Designing a minibinder for a plant BAR domain

A tyrosine stands out from one helix of the target, a BAR domain-containing protein from the flowering plants (Mesangiospermae). The binder, an 87-residue chain with two helices, is modelled lying across it. All structures here are computed, and every gain or loss in binding is a model's judgment of the interface, not a measurement.

Target sequence: MQGGMMFARLDDSPMFRQQIQAFEEDAETLRDKCLKFYKGCRKYTEGLGEAYDKNIAFASSLETFGGGHNDPVAVSFGGPDMVQFAIALREIGTYKEVLRSQVEQILNDRLLHMASIDHQNGRSSEAF

Starting binder: MLEEAERRYREAERRDREAEERFLRSDRRVKEEARRLRRLGGSASDEDLDRAERVYRDFFSDLRAFIFALRDYLEEERRLREARRRQ

Computed backbone of the complex, before any changes:
């Protein structure tokens, strides 16, 4: 924890005023970047979850419509092909969950690391 | 099971909003504190500098808490979706 070292006690000097301005600018930059990433991360992750749910629901509908191999009506409408398509939709859903997991990993690795380093370094603000 | 997941999701969402509000308040305090120190200039006392340090410390603490709350919210949202799929 870096305490007591953020500001040097100087008379009303250009150096002291520069220190104050740098801290304000670093905090403003960090706030803006964090809020934009937070909102984007939340929206994107929720969208992946919704897309996954819809993929599974659609796959289930295709499997129901397609019937089994023993249903001649389903075979006439291309039921086995619909079942194969449903399998692909479920596979795509799996990849969307991997993407969601990677977004959550980025949140843990980048944002938390940056917040810790910025406090320890004082005014260092890195891009996400 | 679904009712519990819904309850946990609503609680995580509430905590995430509260952490965001606290972070935004501490961000405003950083700006106000910077203005105050610029007005004081070389007349700032050791107590004035200690106050500024606390304001910056609280800003980073609130930022960290906000990030943790987001993570918890996303986890509970995922668990709620899983519970709904099992219904």
């Amino acid at each position: 924890m870096q305490g007591g070292m953020m500001f040097a006690r100087l008379d009303d000097s250009p150096m002291f005023r520069q220190q104050i301005q740098a801290f304000e600018e670093d905090a403003e930059t960090l706030r803006d970047k964090c809020l934009k990433f937070y909102k984007g991360c939340r929206k994107y992750t929720e969208g992946l979850g919704e897309a996954y749910d819809k993929n599974i629901a659609f796959a289930s509908s295709l499997e129901t419509f397609g019937g089994g191999h023993n249903d001649p009506v389903a075979v006439s409408f291309g039921g086995p092909d619909m079942v194969q398509f449903a399998i692909a939709l479920r596979e795509i859903g799996t990849y969307k969950e991997v993407l969601r997991s990677q977004v959550e990993q980025i949140l843990n690795d980048r944002l938390l690391h940056m917040a810790s380093i910025d406090h320890q370094n004082g005014r260092s603000s890195e891009a996400f | 099971m679904l009712e519990e997941a819904e309850r946990r999701y609503r609680e995580a969402e509430r905590r995430d909003r509260e952490a965001e509000e606290r972070f935004l308040r501490s961000d405003r305090r950083v700006k106000e504190e910077a203005r105050r120190l610029r007005r004081l200039g070389g007349s700032a006392s050791d107590e004035d500098l200690d106050r500024a340090e606390r304001v910056y410390r609280d800003f980073f603490s609130d930022l960290r808490a906000f990030i943790f709350a987001l993570r918890d919210y996303l986890e509970e949202e995922r668990r709620l979706r899983e519970a709904r799929r099992r219904q």

That tyrosine is target Y38, which hydrogen-bonds to binder D16. Below, residues belong to the binder unless marked as the target's. Each variant is made from and compared with the current lead, initially the starting binder.

What does R38H/G41F do, in the first helix and the following loop?

Prediction: The pair is harmful, and the model cannot place the variant reliably. R38 rests on target I20 and forms a salt bridge with target E24, which the shorter, mostly neutral histidine may not sustain. G41 only grazes target D12 and F16, and phenylalanine adds considerable bulk there. Either mutation could be responsible.

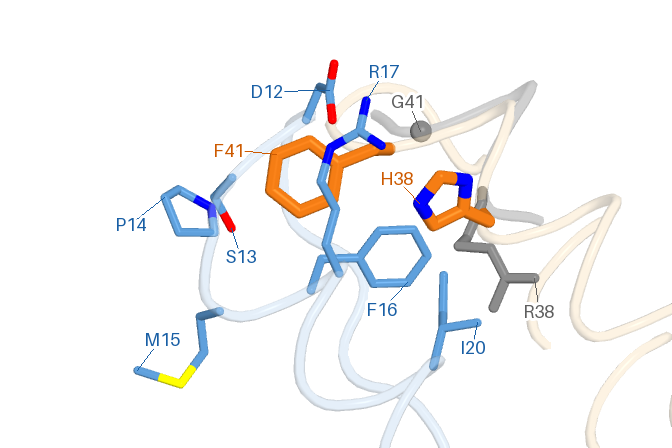
R38H/G41F overlaid on the lead's pose near target D12, F16 and I20, with old side chains gray, new ones orange and target residues blue. The close-ups each come from a single predicted structure, whose polar contacts are dashed; the text follows the consensus of the predictions, so the two can differ.

How does L49Y fare in the second helix?

Prediction: It binds worse, with no dependable pose. L49 lies against R9 in a target loop and against target F16. A larger ring with a polar tip may fit poorly between them.

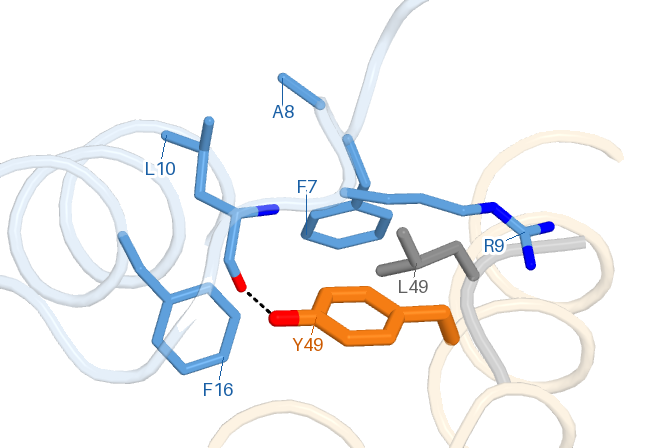
L49Y beside target F7, R9 and F16.

What happens with A34E/L37I in the first helix?

Prediction: The calculation strongly disfavors it and leaves its placement uncertain. A34 sits against target E24, so glutamate would bring like charges together. L37 contacts target F7 and I20, and isoleucine's different branching could disturb that fit. Their effects cannot be separated.

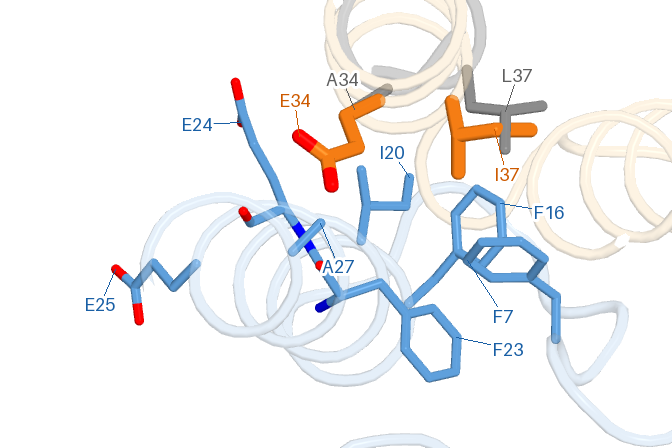
A34E/L37I overlaid on the lead's pose near target F7, I20 and E24.

How does E53D compare, in the second helix?

Prediction: It is harmful, and no clear complex emerges. E53 touches target G4 and hydrogen-bonds to its backbone. Aspartate keeps the charge but is one carbon shorter, so it may not reach.

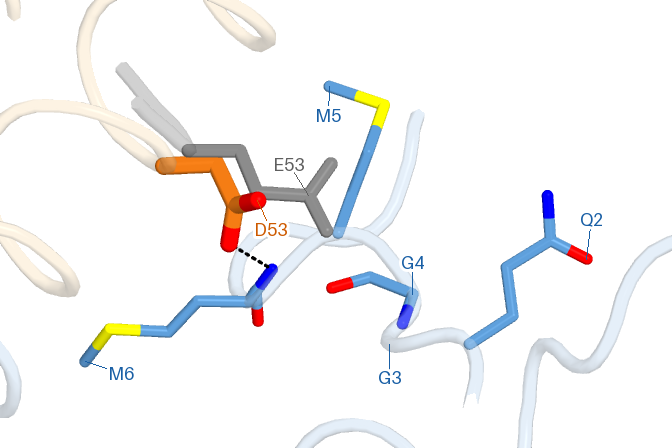
E53D beside target G3, G4 and M5.

What about K31F/R81I, with a mutation in each helix?

Prediction: Binding is worse and the pose unresolved. K31 forms a salt bridge with target E28, despite lying near the positive target R31. R81 pairs with target D53 and lies along target G49 and E50. Neither hydrophobic replacement can form a salt bridge, so either could account for the loss.

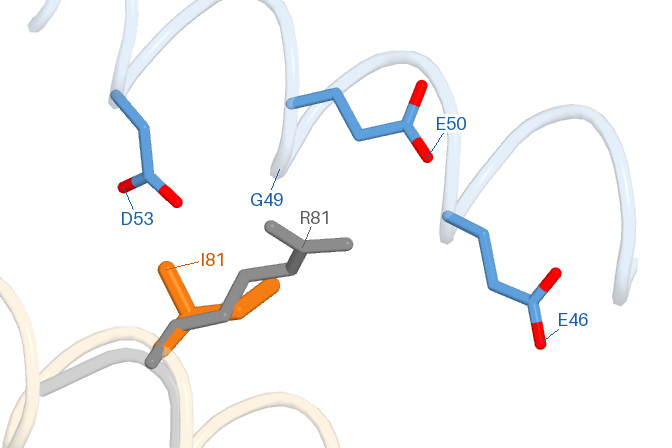
R81I overlaid on the lead's pose near target G49, E50 and D53.

What does R71S do in the second helix?

Prediction: The mutation is disfavored, with no trustworthy pose. R71 leans on target N108, and serine is probably too short to cover that surface.

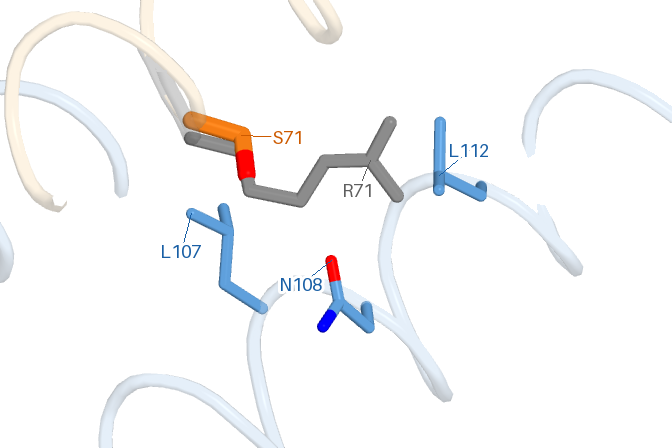
R71S overlaid on the lead's pose near target L107, N108 and L112.

How does L24F/E77K fare across the two helices?

Prediction: It binds far worse, and the model settles on no convincing arrangement. L24 contacts target L35, where phenylalanine might crowd. E77 forms a salt bridge with target R100, which lysine would repel. The charge reversal is a plausible cause, but it is not tested alone.

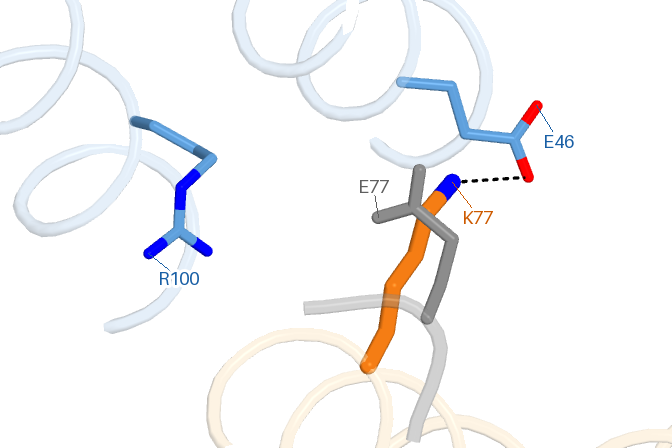
E77K beside target E46 and R100.

What follows from L24M/S45D, in the first helix and the loop?

Prediction: The pair is harmless but brings no clear gain. M24 gives up leucine's contact with target L35 and only brushes target R31. D45, like serine, hardly meets target R9. Elsewhere, F60 loses contact with target D118. These contacts appear dispensable, and the current lead stays.

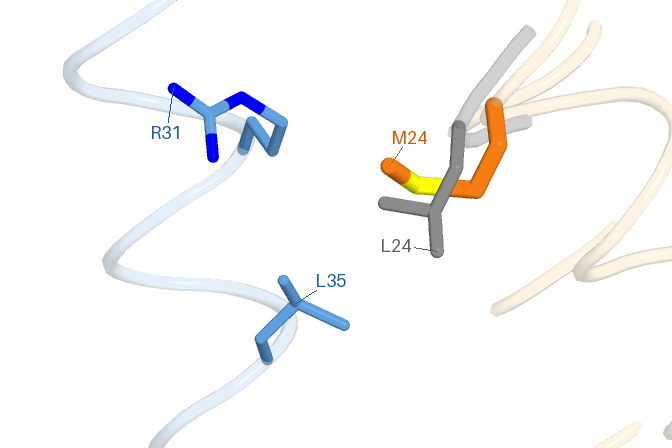
L24M beside target R31 and L35.

What does R38F do on its own?

Prediction: It is harmful, and its binding position is uncertain. Phenylalanine could in principle cover target I20 but cannot pair with target E24. Together with the histidine variant, this suggests that arginine's charge and reach matter here.

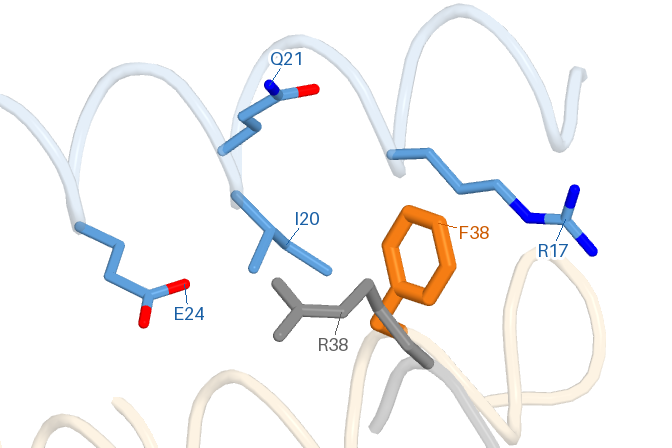
R38F beside target R17, I20 and E24.

How does D27E/A34D compare, in the first helix?

Prediction: It is strongly disfavored and cannot be placed with confidence. D27 pairs with target R31 while lying close to target E28, a balance that a longer acid could upset. D34 would put negative charge against target E24. Both variants with an acid at 34 fare very poorly, though each carries another mutation.

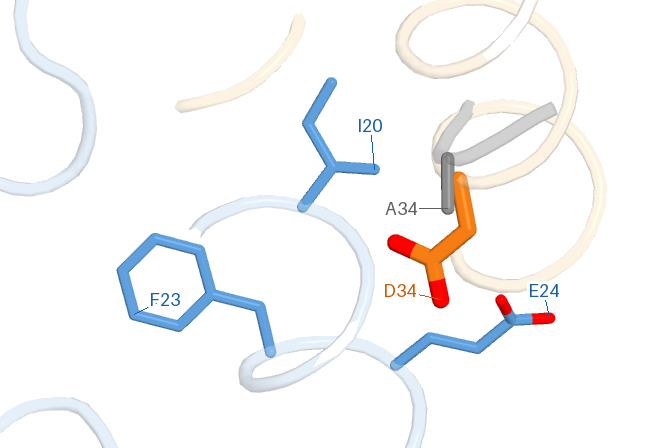
A34D overlaid on the lead's pose near target I20, F23 and E24.

What happens with Y56L in the second helix?

Prediction: The variant binds far better and becomes the current lead. Y56 sits among target M6, F7 and F23, while leucine keeps M6 and F23 but leaves F7. Farther along, I67 gains contact with target C34, F68 with target L111 and L70 with target C41, while F60 leaves target D118. Removing a polar hydroxyl from an oily patch may let the helix settle more closely.

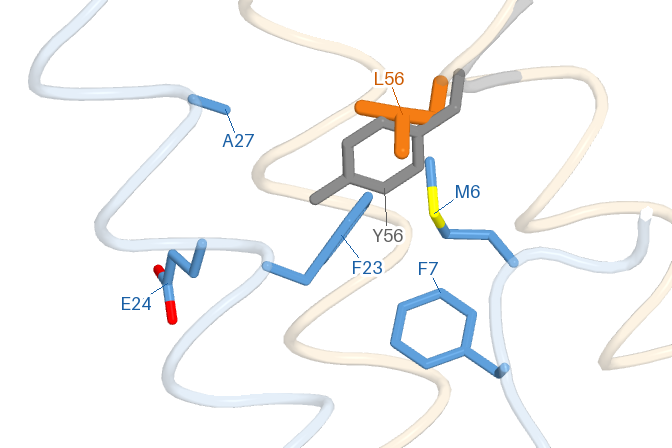
Y56L beside target M6, F7 and F23.

With L56 in place, what does D46E/L49H do early in the second helix?

Prediction: It is very harmful, leaving no reliable pose. In this lead, D46 only skims target R9, whereas L49 nestles against target F7, R9 and F16. Histidine, like tyrosine earlier, puts a polar ring at 49 and may suit it poorly, although D46E could contribute.

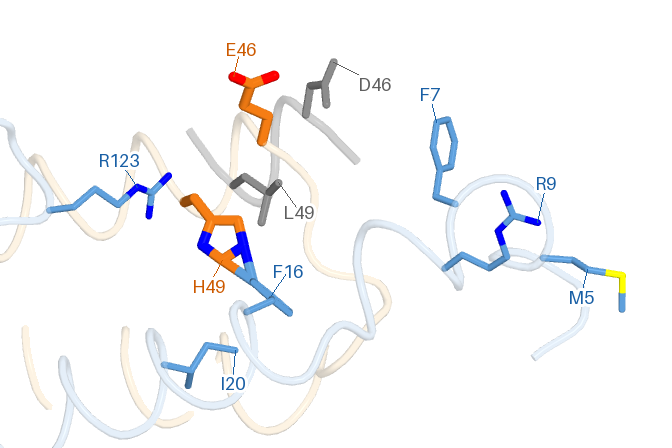
D46E/L49H beside target F7, R9 and F16.

How does R78E fare late in the second helix?

Prediction: Binding is far worse, and the complex is poorly defined. R78 lies near target R100 but forms a salt bridge with target E104. Glutamate might suit the former, yet would repel the latter, which appears to matter more.

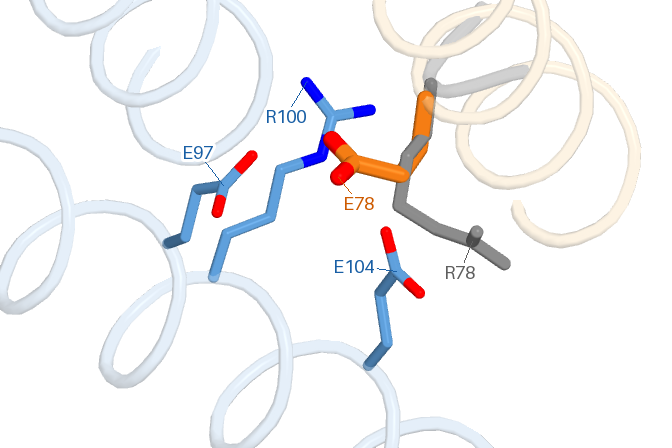
R78E overlaid on the lead's pose near target E97, R100 and E104.

What about L56F/I67L, both in the second helix?

Prediction: The pair is helpful, and both mutations carry forward into the current lead. F56 regains target F7 alongside M6 and F23, restoring a ring without tyrosine's hydroxyl. L67 meets target C34, F37, L111 and M114, as isoleucine did. Elsewhere, K31 regains its salt bridge with target E28, D27 moves near that same acid, and E53 meets target M6. V30 and A34 leave target F23, and G42 loses a backbone hydrogen bond to target D12. Neither mutation can be credited alone.

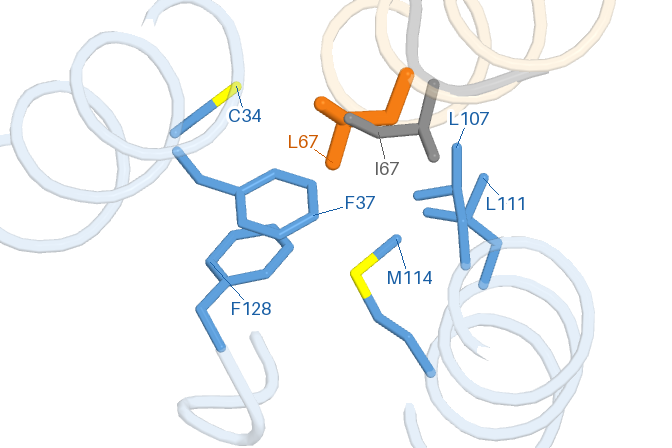
I67L beside target C34, F37, L111 and M114.

What does F23W/E53Y do, with a mutation in each helix?

Prediction: The calculation disfavors it. W23 keeps phenylalanine's contacts with target R31, C34 and L35, and Y53 adds target G4 to the existing contact with M6. However, R64 loses target M114 and A115, and F66 loses target C34. The larger rings may nudge the second helix away, though which is responsible is unclear.

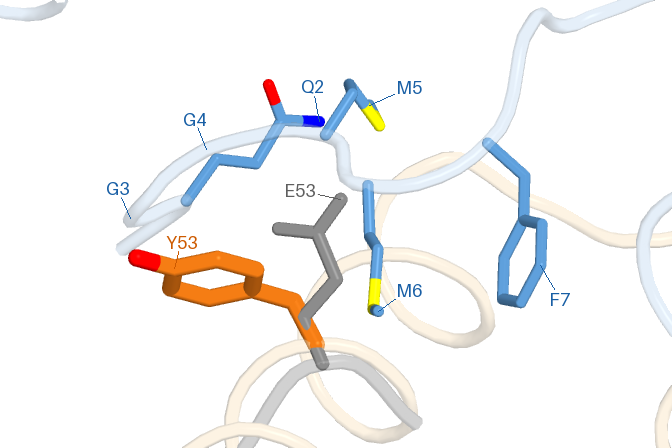
E53Y beside target G4 and M6.

How does R81W compare, near the end of the second helix?

Prediction: It binds far worse, with no credible pose. R81 runs along target G49 and E50 to pair with target D53, despite the nearby target R100. Tryptophan, like isoleucine earlier, offers no charge to this acidic patch, which probably explains the loss.

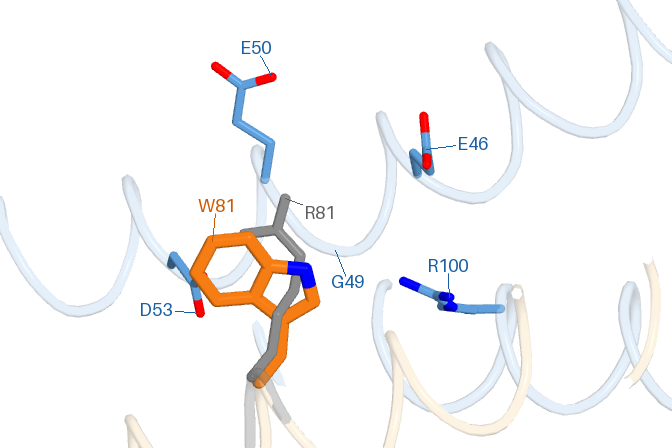
R81W overlaid on the lead's pose near target E50, D53 and R100.

The best design overall differs from the start by Y56F/I67L. It is predicted to bind far better, with a confidently modelled interface.

Final binder: MLEEAERRYREAERRDREAEERFLRSDRRVKEEARRLRRLGGSASDEDLDRAERVFRDFFSDLRAFLFALRDYLEEERRLREARRRQ

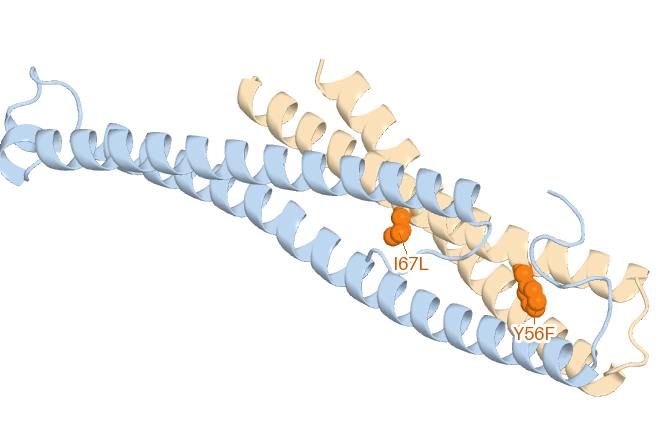
The final complex, with the target pale blue, the binder pale orange and the side chains that differ from the start as orange spheres.

For this target, the predictions favor a hydrophobic center flanked by matched charges. Position 56 does best with a nonpolar side chain, leucine or phenylalanine, against target M6 and F23. Leucine suits 49, by target F16, and 67, among target C34, F37, L111 and M114. F23, F60, L63, F66, F68 and L70 complete the modelled center, with F66 and L70 against target Y38.

Around it, the calculation favors arginine at 38, 78 and 81, facing target E24, E104 and D53, and at 71, against target N108. Glutamate is worth keeping at 53 and, less certainly, at 77, opposite target R100. The predictions argue against polar rings at 49 and 56, shorter side chains at 53 and 71, and removing or reversing the charges in those salt bridges. On evidence from paired mutations only, an acid at 34 is also best avoided.